# Editing a nanobody against a cyanobacterial GST N-terminal domain-containing protein

A loop proline, ringed by aromatic and aliphatic side chains from the binder, marks this site on a GST N-terminal domain-containing protein from Cyanophyceae. The binder is a 119-residue nanobody, numbered sequentially rather than by an antibody scheme. All structures and binding changes here are computed, and none is confirmed by measurement.

Target: MIANLSPFCMKVETFMQMASIPYEIHETLSARQAPQKKLPYILHQDKAVPDSQQIIEYLTSTFSVRLDAHLGEEQLAIGHAIRVMLEERLRWCIVYSRWLDPVCWSAFETIVISSLSQPYRAIFPVLARQRKQKIRQTLYANGIGRFTPTEIYQFGQKDITALASILNGSTYLFGDQPSSFDATVYAFLANLIDVPIPCPLNDMARQNKRLREYCQRMRHLYSI

Starting nanobody: EVQLVESGGGVVQPGGSLRLSCAASGSLLDALFVAWYRQAPGKQRELVALIQRNGKPNSADSVKGRFTISRVNAKDTVYLQMNSLRPEDTALYYCYMLYLKDKEYPHYWGQGTLVTVSS

This is the structural model for those sequences.
């Protein structure tokens, strides 16, 4: 499990906590055995369910989760748009920051190594170099990797600012009742605010009082 | 609690040099990394340089080749050597340290030292 999948793993855990679904965590450094070769996935009664959003939809159907029952058609559409903005744009800004910005990578690398046991600590530099090359190719193909670092951070700032404006002091994304979309919102904000990485996106999010208060509320309520 | 005290700021002409110091009240050997930030008037604070526990330094692209971060563990002090200074380097410079303690990541900021580059 590599840091670029951390928001999606946290999204699934946050959803399961919000829905009161019991679970156990099994950590891995490799996605080779995972469905679609990606993390996270879940095992439920010997069924493997890949992809964080497919997991949430599976759990919602399987456990009759009603987190979104109060949302109208327009709110569901807005929630989808916000989720895609975070998962398909801000995500890549975070990936750039953590893996390819040399100063930010230096901080991120140190934190990751500090959490590894000795056998994995020794091989991590080799695995990380291979991962960085694949990430560089992925970002270039995506297009965001063709922009300057300053431009990439400006894109991330716009997404963080847009999210902050939509939250606008509300308890949850859509008012006083939580929804499944708060799992994604919290996962991405906590990955910026509650992770001690001294990087531009993290600093931008930390400077926003309303975003910090949102993360504090979600952390307190759901013990994550 | 760790206290960080920056020093070495001042006024310098363009093209000049300054050396900033950050003295820590705690052991540098326990810090995962130390970083220098700067904040110019009206701008957001930006990361300038970082040095890992093992001594590996990195500088931001905006100062690469001109600024060098280093550490002297015996003095619990980190330095920022600033060469070929430009007016846009004018800012308040801050030291930041990240520690690992009891599975937590405590972090500390200094008060800052002012660097002014003017003719």
């Amino acid at each position: 499990m590599i840091a670029n999948l951390s928001p999606f793993c946290m999204k699934v855990e946050t959803f399961m906590q919000m829905a009161s679904i019991p679970y156990e965590i099994h950590e891995t450094l490799s996605a080779r055995q995972a469905p679609q070769k990606k993390l996270p996935y879940i095992l439920h009664q010997d069924k493997a369910v890949p992809d964080s959003q497919q997991i949430i939809e599976y759990l919602t159907s399987t456990f009759s989760v009603r987190l979104d029952a109060h949302l109208g058609e327009e709110q569901l559409a807005i929630g989808h748009a916000i989720r895609v903005m975070l998962e398909e744009r801000l995500r890549w800004c975070i990936v750039y920051s953590r893996w390819l910005d040399p100063v930010c990578w230096s901080a991120f690398e140190t934190i990751v190594i500090s959490s590894l046991s000795q056998p994995y600590r020794a091989i991590f530099p080799v695995l990380a170099r291979q991962r960085k090359q694949k990430i560089r190719q992925t970002l270039y193909a995506n297009g965001i990797g063709r922009f300057t670092p300053t431009e990439i951070y400006q894109f991330g700032q716009k997404d963080i600012t847009a999210l902050a404006s939509i939250l606008n002091g509300s308890t949850y994304l859509f008012g006083d009742q939580p929804s499944s979309f708060d799992a994604t919102v919290y996962a991405f904000l906590a990955n910026l605010i509650d992770v001690p990485i001294p990087c531009p996106l993290n600093d931008m999010a930390r400077q926003n009082k309303r975003l910090r208060e949102y993360c504090q509320r979600m952390r307190h309520l759901y013990s994550i | 609690e760790v206290q960080l005290v920056e020093s070495g700021g001042g006024v310098v002409q363009p093209g000049g040099s300054l050396r900033l110091s950050c003295a820590a009240s705690g052991s540098l050997l326990d810090a995962l990394f130390v970083a220098w930030y700067r904040q110019a008037p009206g701008k957001q604070r930006e990361l300038v340089a970082l040095i890992q526990r093992n001594g590996k330094p990195n500088s931001a692209d905006s100062v690469k080749g001109r600024f060098t971060i280093s550490r002297v563990n015996a003095k619990d002090t980190v330095y920022l050597q600033m060469n070929s200074l430009r007016p846009e380097d004018t800012a308040l410079y801050y030291c930041y340290m990240l520690y690992l303690k009891d599975k937590e990541y405590p972090h500390y900021w200094g008060q800052g030292t002012l660097v002014t580059v003017s003719s």

The proline is target P198, contacted by binder F33, Y37, L47 and Y96. Nearby, target P196 and I111 meet CDR3, while a helical stretch from target V103 to S114 faces CDR1 and CDR2. Every edit is to the binder, and each design is compared with its parent, the best design so far.

## Design 1: L50I/L98F/Y105M

Can L50I/L98F/Y105M out-bind the parent?

Result: No, it is predicted to fall far short. In the parent, CDR2's L50 lies against target V103, S106 and A107. CDR3's L98 and Y105 cover target I111 and P196, and Y105 hydrogen-bonds to target S114. Methionine lacks that hydroxyl and phenylalanine may crowd the patch, but no reliable pose emerges to test either idea.

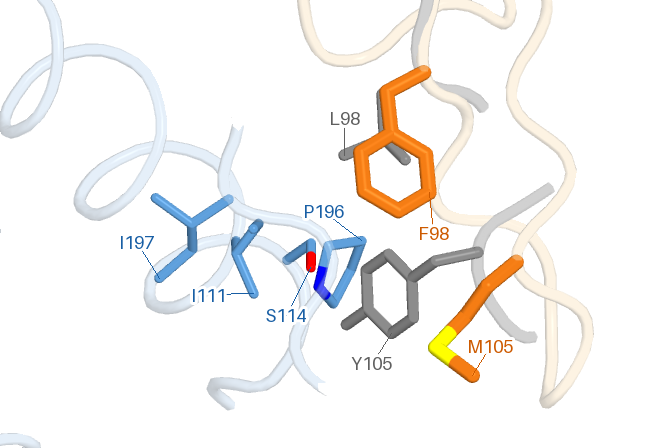
Y105M and L98F on the parent's pose near target I111, S114 and P196, with old side chains gray, new ones orange and target residues blue. Throughout, dashed lines are the polar contacts of just the one model drawn; some don't hold up in repeat predictions, and the text doesn't count them.

## Design 2: K56L/L100N/Y105E

Does K56L/L100N/Y105E weaken binding?

Result: Yes, severely, according to the prediction. K56 in CDR2 and L100 in CDR3 only graze target E109 and S114, respectively. Y105E is the likeliest culprit, since it offers a charge to nonpolar target I111 and P196, though the variant's placement is too uncertain to check.

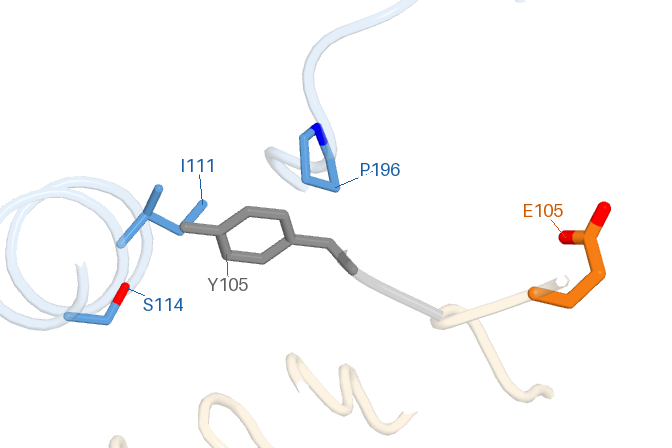
Y105E on the parent's pose near target I111, S114 and P196.

## Design 3: N58R

Is this binder improved by N58R?

Result: It appears not; predicted binding worsens. CDR2's N58 rests on target V103, whereas arginine hydrogen-bonds to target S106. Meanwhile, the bonds from binder Y37 to target D203 and binder Q52 to target E109 disappear. In this parent, the new bond seems not to repay those losses.

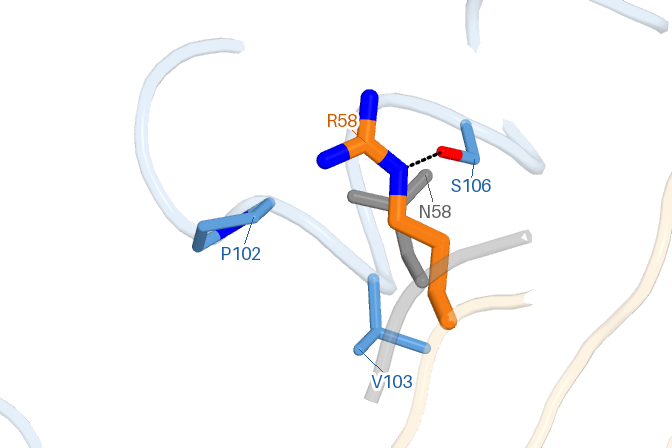
N58R beside target P102, V103 and S106.

## Design 4: F33V/Q52L/L98F

Is F33V/Q52L/L98F predicted to bind the target more strongly?

Result: No, it appears to bind far more weakly. CDR1's F33 spans target A107, T110 and P198, and CDR2's Q52 hydrogen-bonds to target S106, E109 and T110. Valine has less reach, leucine's side chain cannot hydrogen-bond, and L98F again adds bulk. Without a dependable pose, their effects cannot be separated.

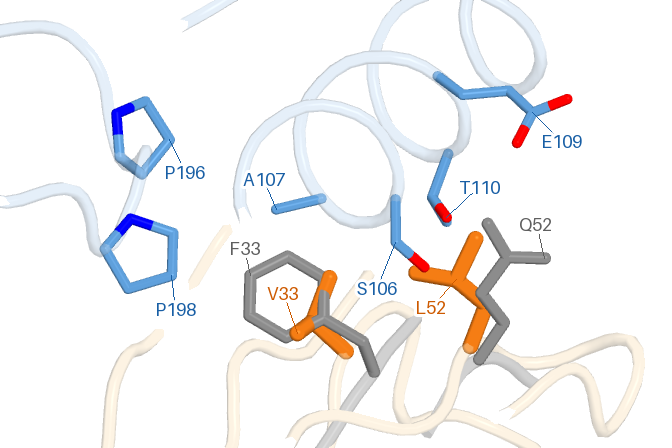
Q52L and F33V on the parent's pose near target S106, A107, T110 and P198.

## Design 5: F33W/L50I/L98D

What is F33W/L50I/L98D likely to do to binding?

Result: Likely diminish it. The nanobody docks differently. W33 meets target M1, I111 and P196 instead of A107, T110 and P198, and I50 trades leucine's partners for target T110. D98 gives up target I111 and P196 to hydrogen-bond with the backbone of target M1. A larger ring and a new charge may fit the original arrangement poorly.

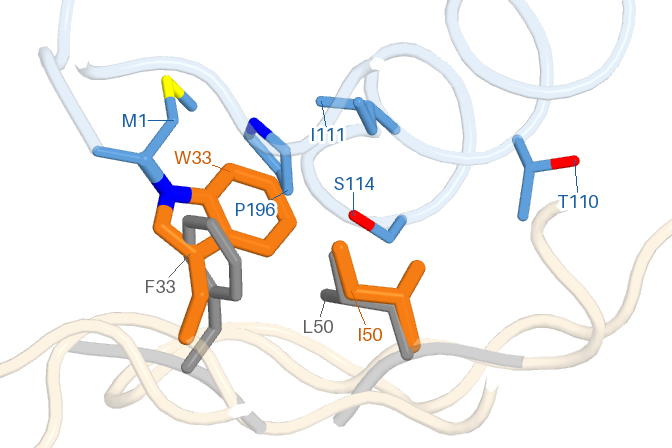
F33W and L50I near target M1, T110, I111 and P196, with the parent laid onto the new pose.

## Design 6: F33A/Q52N/K56W

Is complex formation favoured or disfavoured by F33A/Q52N/K56W?

Result: Strongly disfavoured, in the prediction. Alanine removes the ring that covers target A107, T110 and P198, asparagine shortens the amide that reaches target S106, E109 and T110, and tryptophan adds bulk at the rim. Any could contribute, as the variant has no convincing placement.

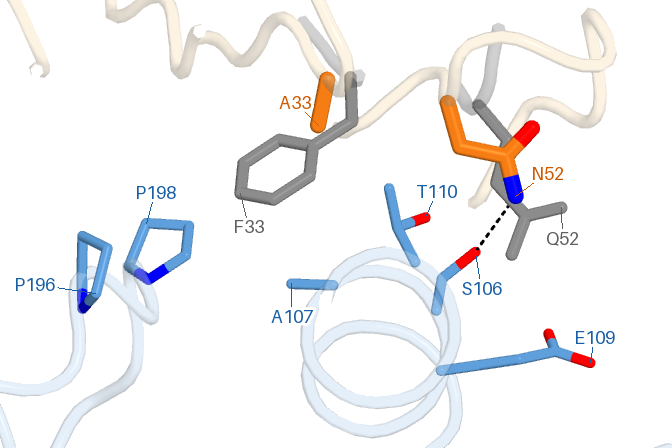
Q52N and F33A near target S106, A107, E109, T110 and P198.

## Design 7: F33H/Q52F/S59K

Can F33H/Q52F/S59K out-bind the parent?

Result: No, it is expected to fall well short. Histidine makes the ring facing target A107 and P198 more polar, while phenylalanine replaces Q52's hydrogen-bonding group with a bulky ring. CDR2's S59 only brushes target V103. Mismatched polarity is plausible, but no trustworthy pose supports it.

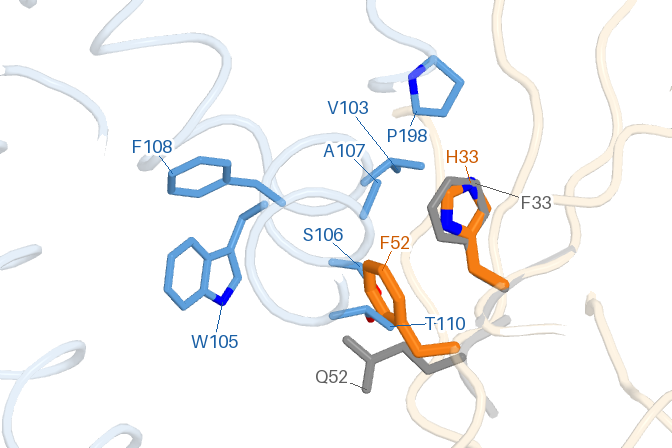
Q52F and F33H on the parent's pose near target S106, A107, T110 and P198.

## Design 8: N58S

Does N58S weaken binding?

Result: No, it greatly strengthens predicted binding. Where asparagine presses on target V103, serine only skims target P102, V103 and S106. Binder Q52 exchanges its hydrogen bond to target T110 for packing, and binder L32 loses contact with that threonine. These shifts do not explain so large a gain; CDR2 may simply settle better in this parent. N58S is carried forward.

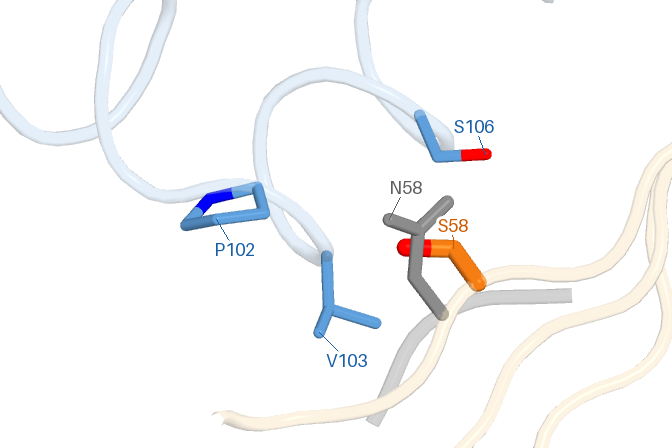
N58S beside target P102, V103 and S106.

## Design 9: F33I

Is this binder improved by F33I?

Result: It appears not; predicted binding worsens sharply. Isoleucine keeps the contacts with target A107 and T110 that phenylalanine makes in this parent, although binder Q52 stops packing against T110. The smaller side chain may fill the space less well with these neighbours, but the contacts say little about the size of the drop.

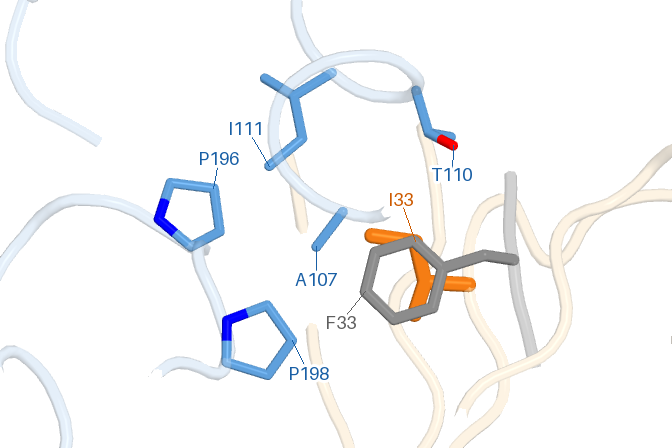
F33I near target A107, T110, I111 and P198.

## Design 10: F33I/Q52T/H107E

Is F33I/Q52T/H107E predicted to bind the target more strongly?

Result: Yes, it appears to bind more strongly. I33 now meets target A107 and I111, and T52 packs against target S106 without glutamine's hydrogen bonds. CDR3's E107 keeps histidine's contact with target P196 and adds a salt bridge to target R206. Binder L32 regains target T110, and framework R45 forms a backbone hydrogen bond to target Q207.

Since F33I alone is unfavourable, its companions apparently compensate for it or change its fit. Charge pairing is an attractive explanation, but H107E is not tested alone. All three edits are carried forward.

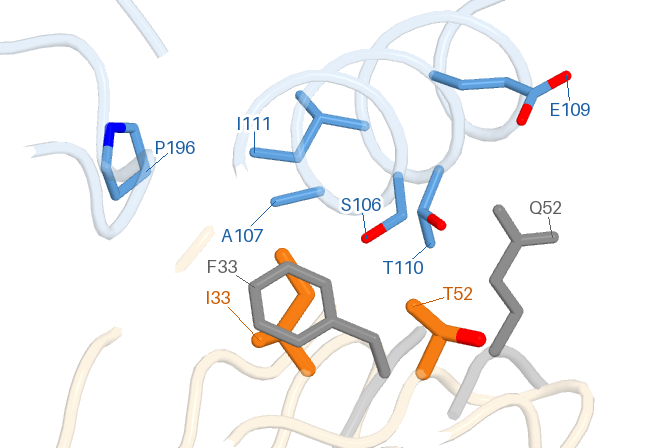
F33I and Q52T near target S106, A107, T110 and I111.

## Design 11: I33T/T52N/Y96V

What is I33T/T52N/Y96V likely to do to binding?

Result: Likely diminish it greatly. Threonine brings a hydroxyl to nonpolar target A107 and I111, and asparagine replaces the compact threonine against target S106. Valine removes a CDR3 ring lying at the edge of target P196 and R206. Poorer packing is a reasonable guess, though the pose is unresolved.

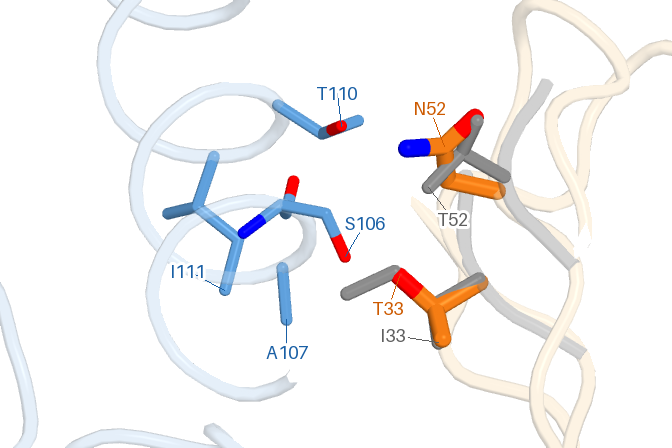
I33T and T52N on the parent's pose near target S106, A107 and I111.

## Design 12: S59G/L98G/Y105F

Is complex formation favoured or disfavoured by S59G/L98G/Y105F?

Result: Heavily disfavoured, as modelled. Position 59 stays marginal, but G98 loses leucine's packing on target I111 and P196. F105 covers those residues and target I2, yet gives up tyrosine's contact with target M1 and hydrogen bond to target S114. The missing leucine, the missing hydroxyl or a floppier CDR3 could each be responsible.

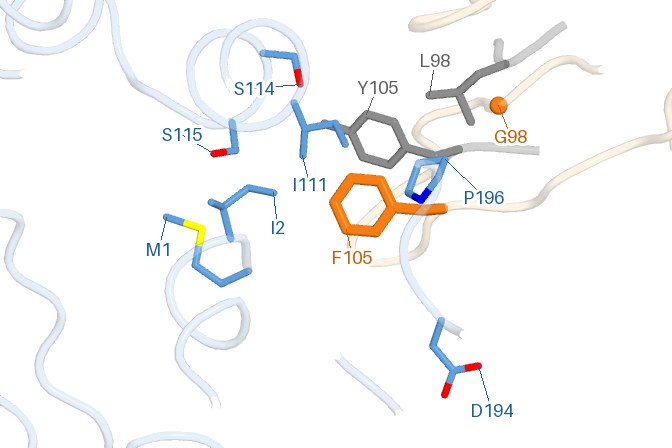
Y105F and L98G near target I2, I111, S114 and P196.

## Design 13: S58R/L98V/K101R

Can S58R/L98V/K101R out-bind the parent?

Result: Yes, it is predicted to. R58 packs on target V103, as serine does in this parent. V98 keeps target P196 but releases I111, and CDR3 position 101 makes no lasting contact either way. Elsewhere, binder I33 gains target P198, binder Y105 gains P196, and framework Q44 gains target Q207.

Valine may let its neighbours close around the prolines, although no edit is isolated. Arginine at 58, unfavourable in design 3, is at least tolerated here. All three edits are carried forward.

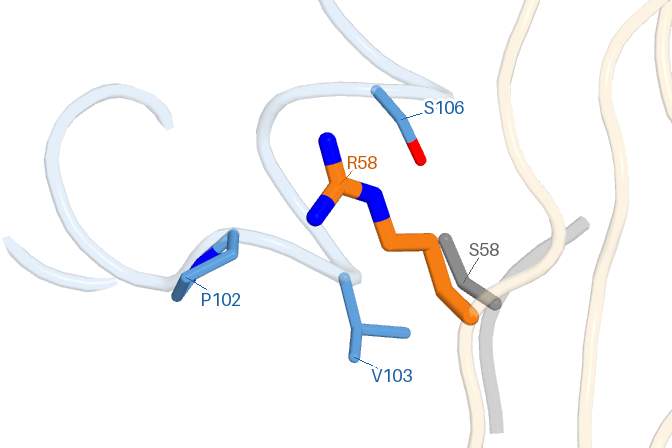
S58R beside target P102, V103 and S106.

## Design 14: L50N

Does L50N weaken binding?

Result: Yes, it is predicted to. L50 now bridges target V103 and P198, and asparagine trades that packing for a hydrogen bond to the V103 backbone. Covering these nonpolar side chains seems worth more than the bond, especially as an amide is costly to remove from water.

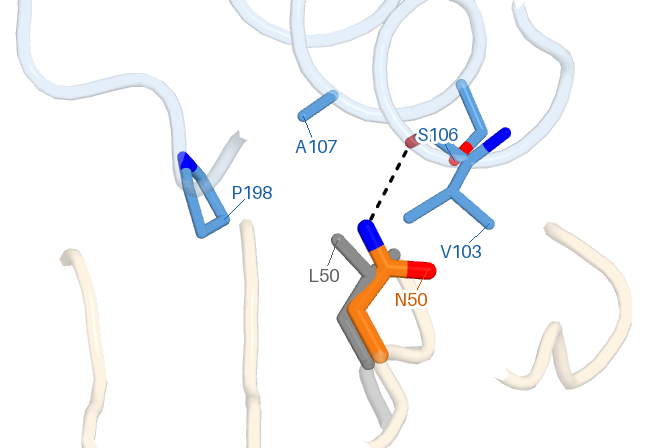
L50N near target V103, S106, A107 and P198.

## Design 15: S59G

Is this binder improved by S59G?

Result: It appears not; predicted binding is about the same, and the parent stays. Serine and glycine both scarcely reach target V103. This suggests that design 12's drop comes from its CDR3 edits, although the parent there differs.

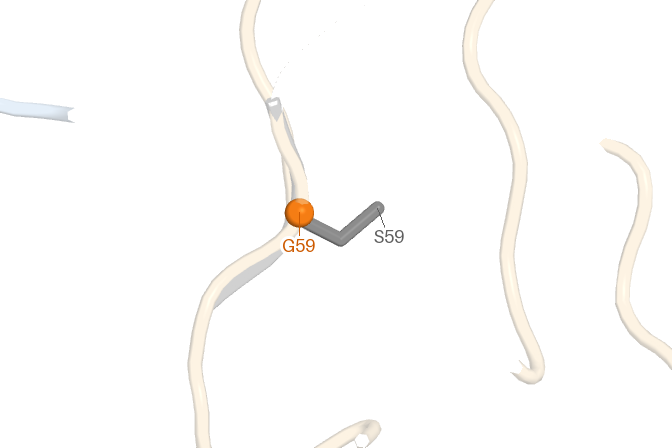
S59G, with no target residue close enough to be drawn.

## Design 16: L32F/L100A/Y105F

Is L32F/L100A/Y105F predicted to bind the target more strongly?

Result: No, it appears to bind much more weakly. Phenylalanine enlarges the CDR1 residue against target T110, and alanine trims a peripheral leucine. Y105F again removes the hydroxyl that bonds to target S114. That recurring loss is suggestive, but no credible pose is available to pin down the cause.

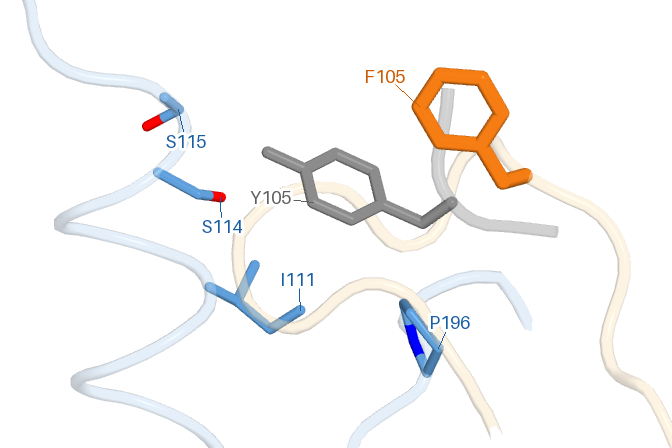
Y105F on the parent's pose near target I111, S114 and P196.

## What this target wants from a binder

Design 13 is the best overall, with a confidently modelled interface and predicted binding far better than the start's. It differs from the start by F33I/Q52T/N58R/L98V/K101R/H107E.

Final nanobody: EVQLVESGGGVVQPGGSLRLSCAASGSLLDALIVAWYRQAPGKQRELVALITRNGKPRSADSVKGRFTISRVNAKDTVYLQMNSLRPEDTALYYCYMVYLRDKEYPEYWGQGTLVTVSS

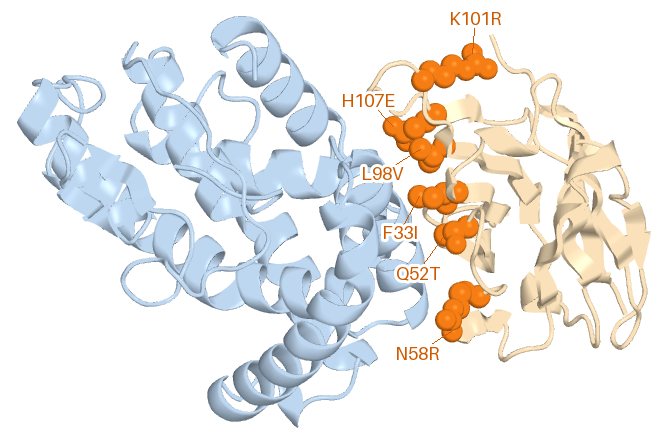
The whole final complex, with the target pale blue, the binder pale orange and side chains that differ from the start as orange spheres.

The predictions favour nonpolar cover for the target's prolines and neighbouring helix. Binder I33, Y37, L47, L50 and Y96 surround target P198, while binder V98 and Y105 cover P196. Binder I33 also reaches target A107 and I111, and binder L32 and T52 lie against T110. Leucine at 50 has direct support from a single edit.

Around this core, the favoured design pairs binder Y37 with target D203, Y105 with S114, and the acidic E107 with R206. Tyrosine at 105 looks worth keeping, since every design replacing it fares far worse, though always alongside other edits.

Binder positions 33 and 58 depend on context: isoleucine and arginine are each unfavourable alone in an earlier parent, yet both appear in the best design. Position 59 accepts serine or glycine. The predictions discourage trading nonpolar packing for a hydrogen bond at 50 and, more tentatively, polar residues at 33 or an aromatic, acidic or absent side chain at 98.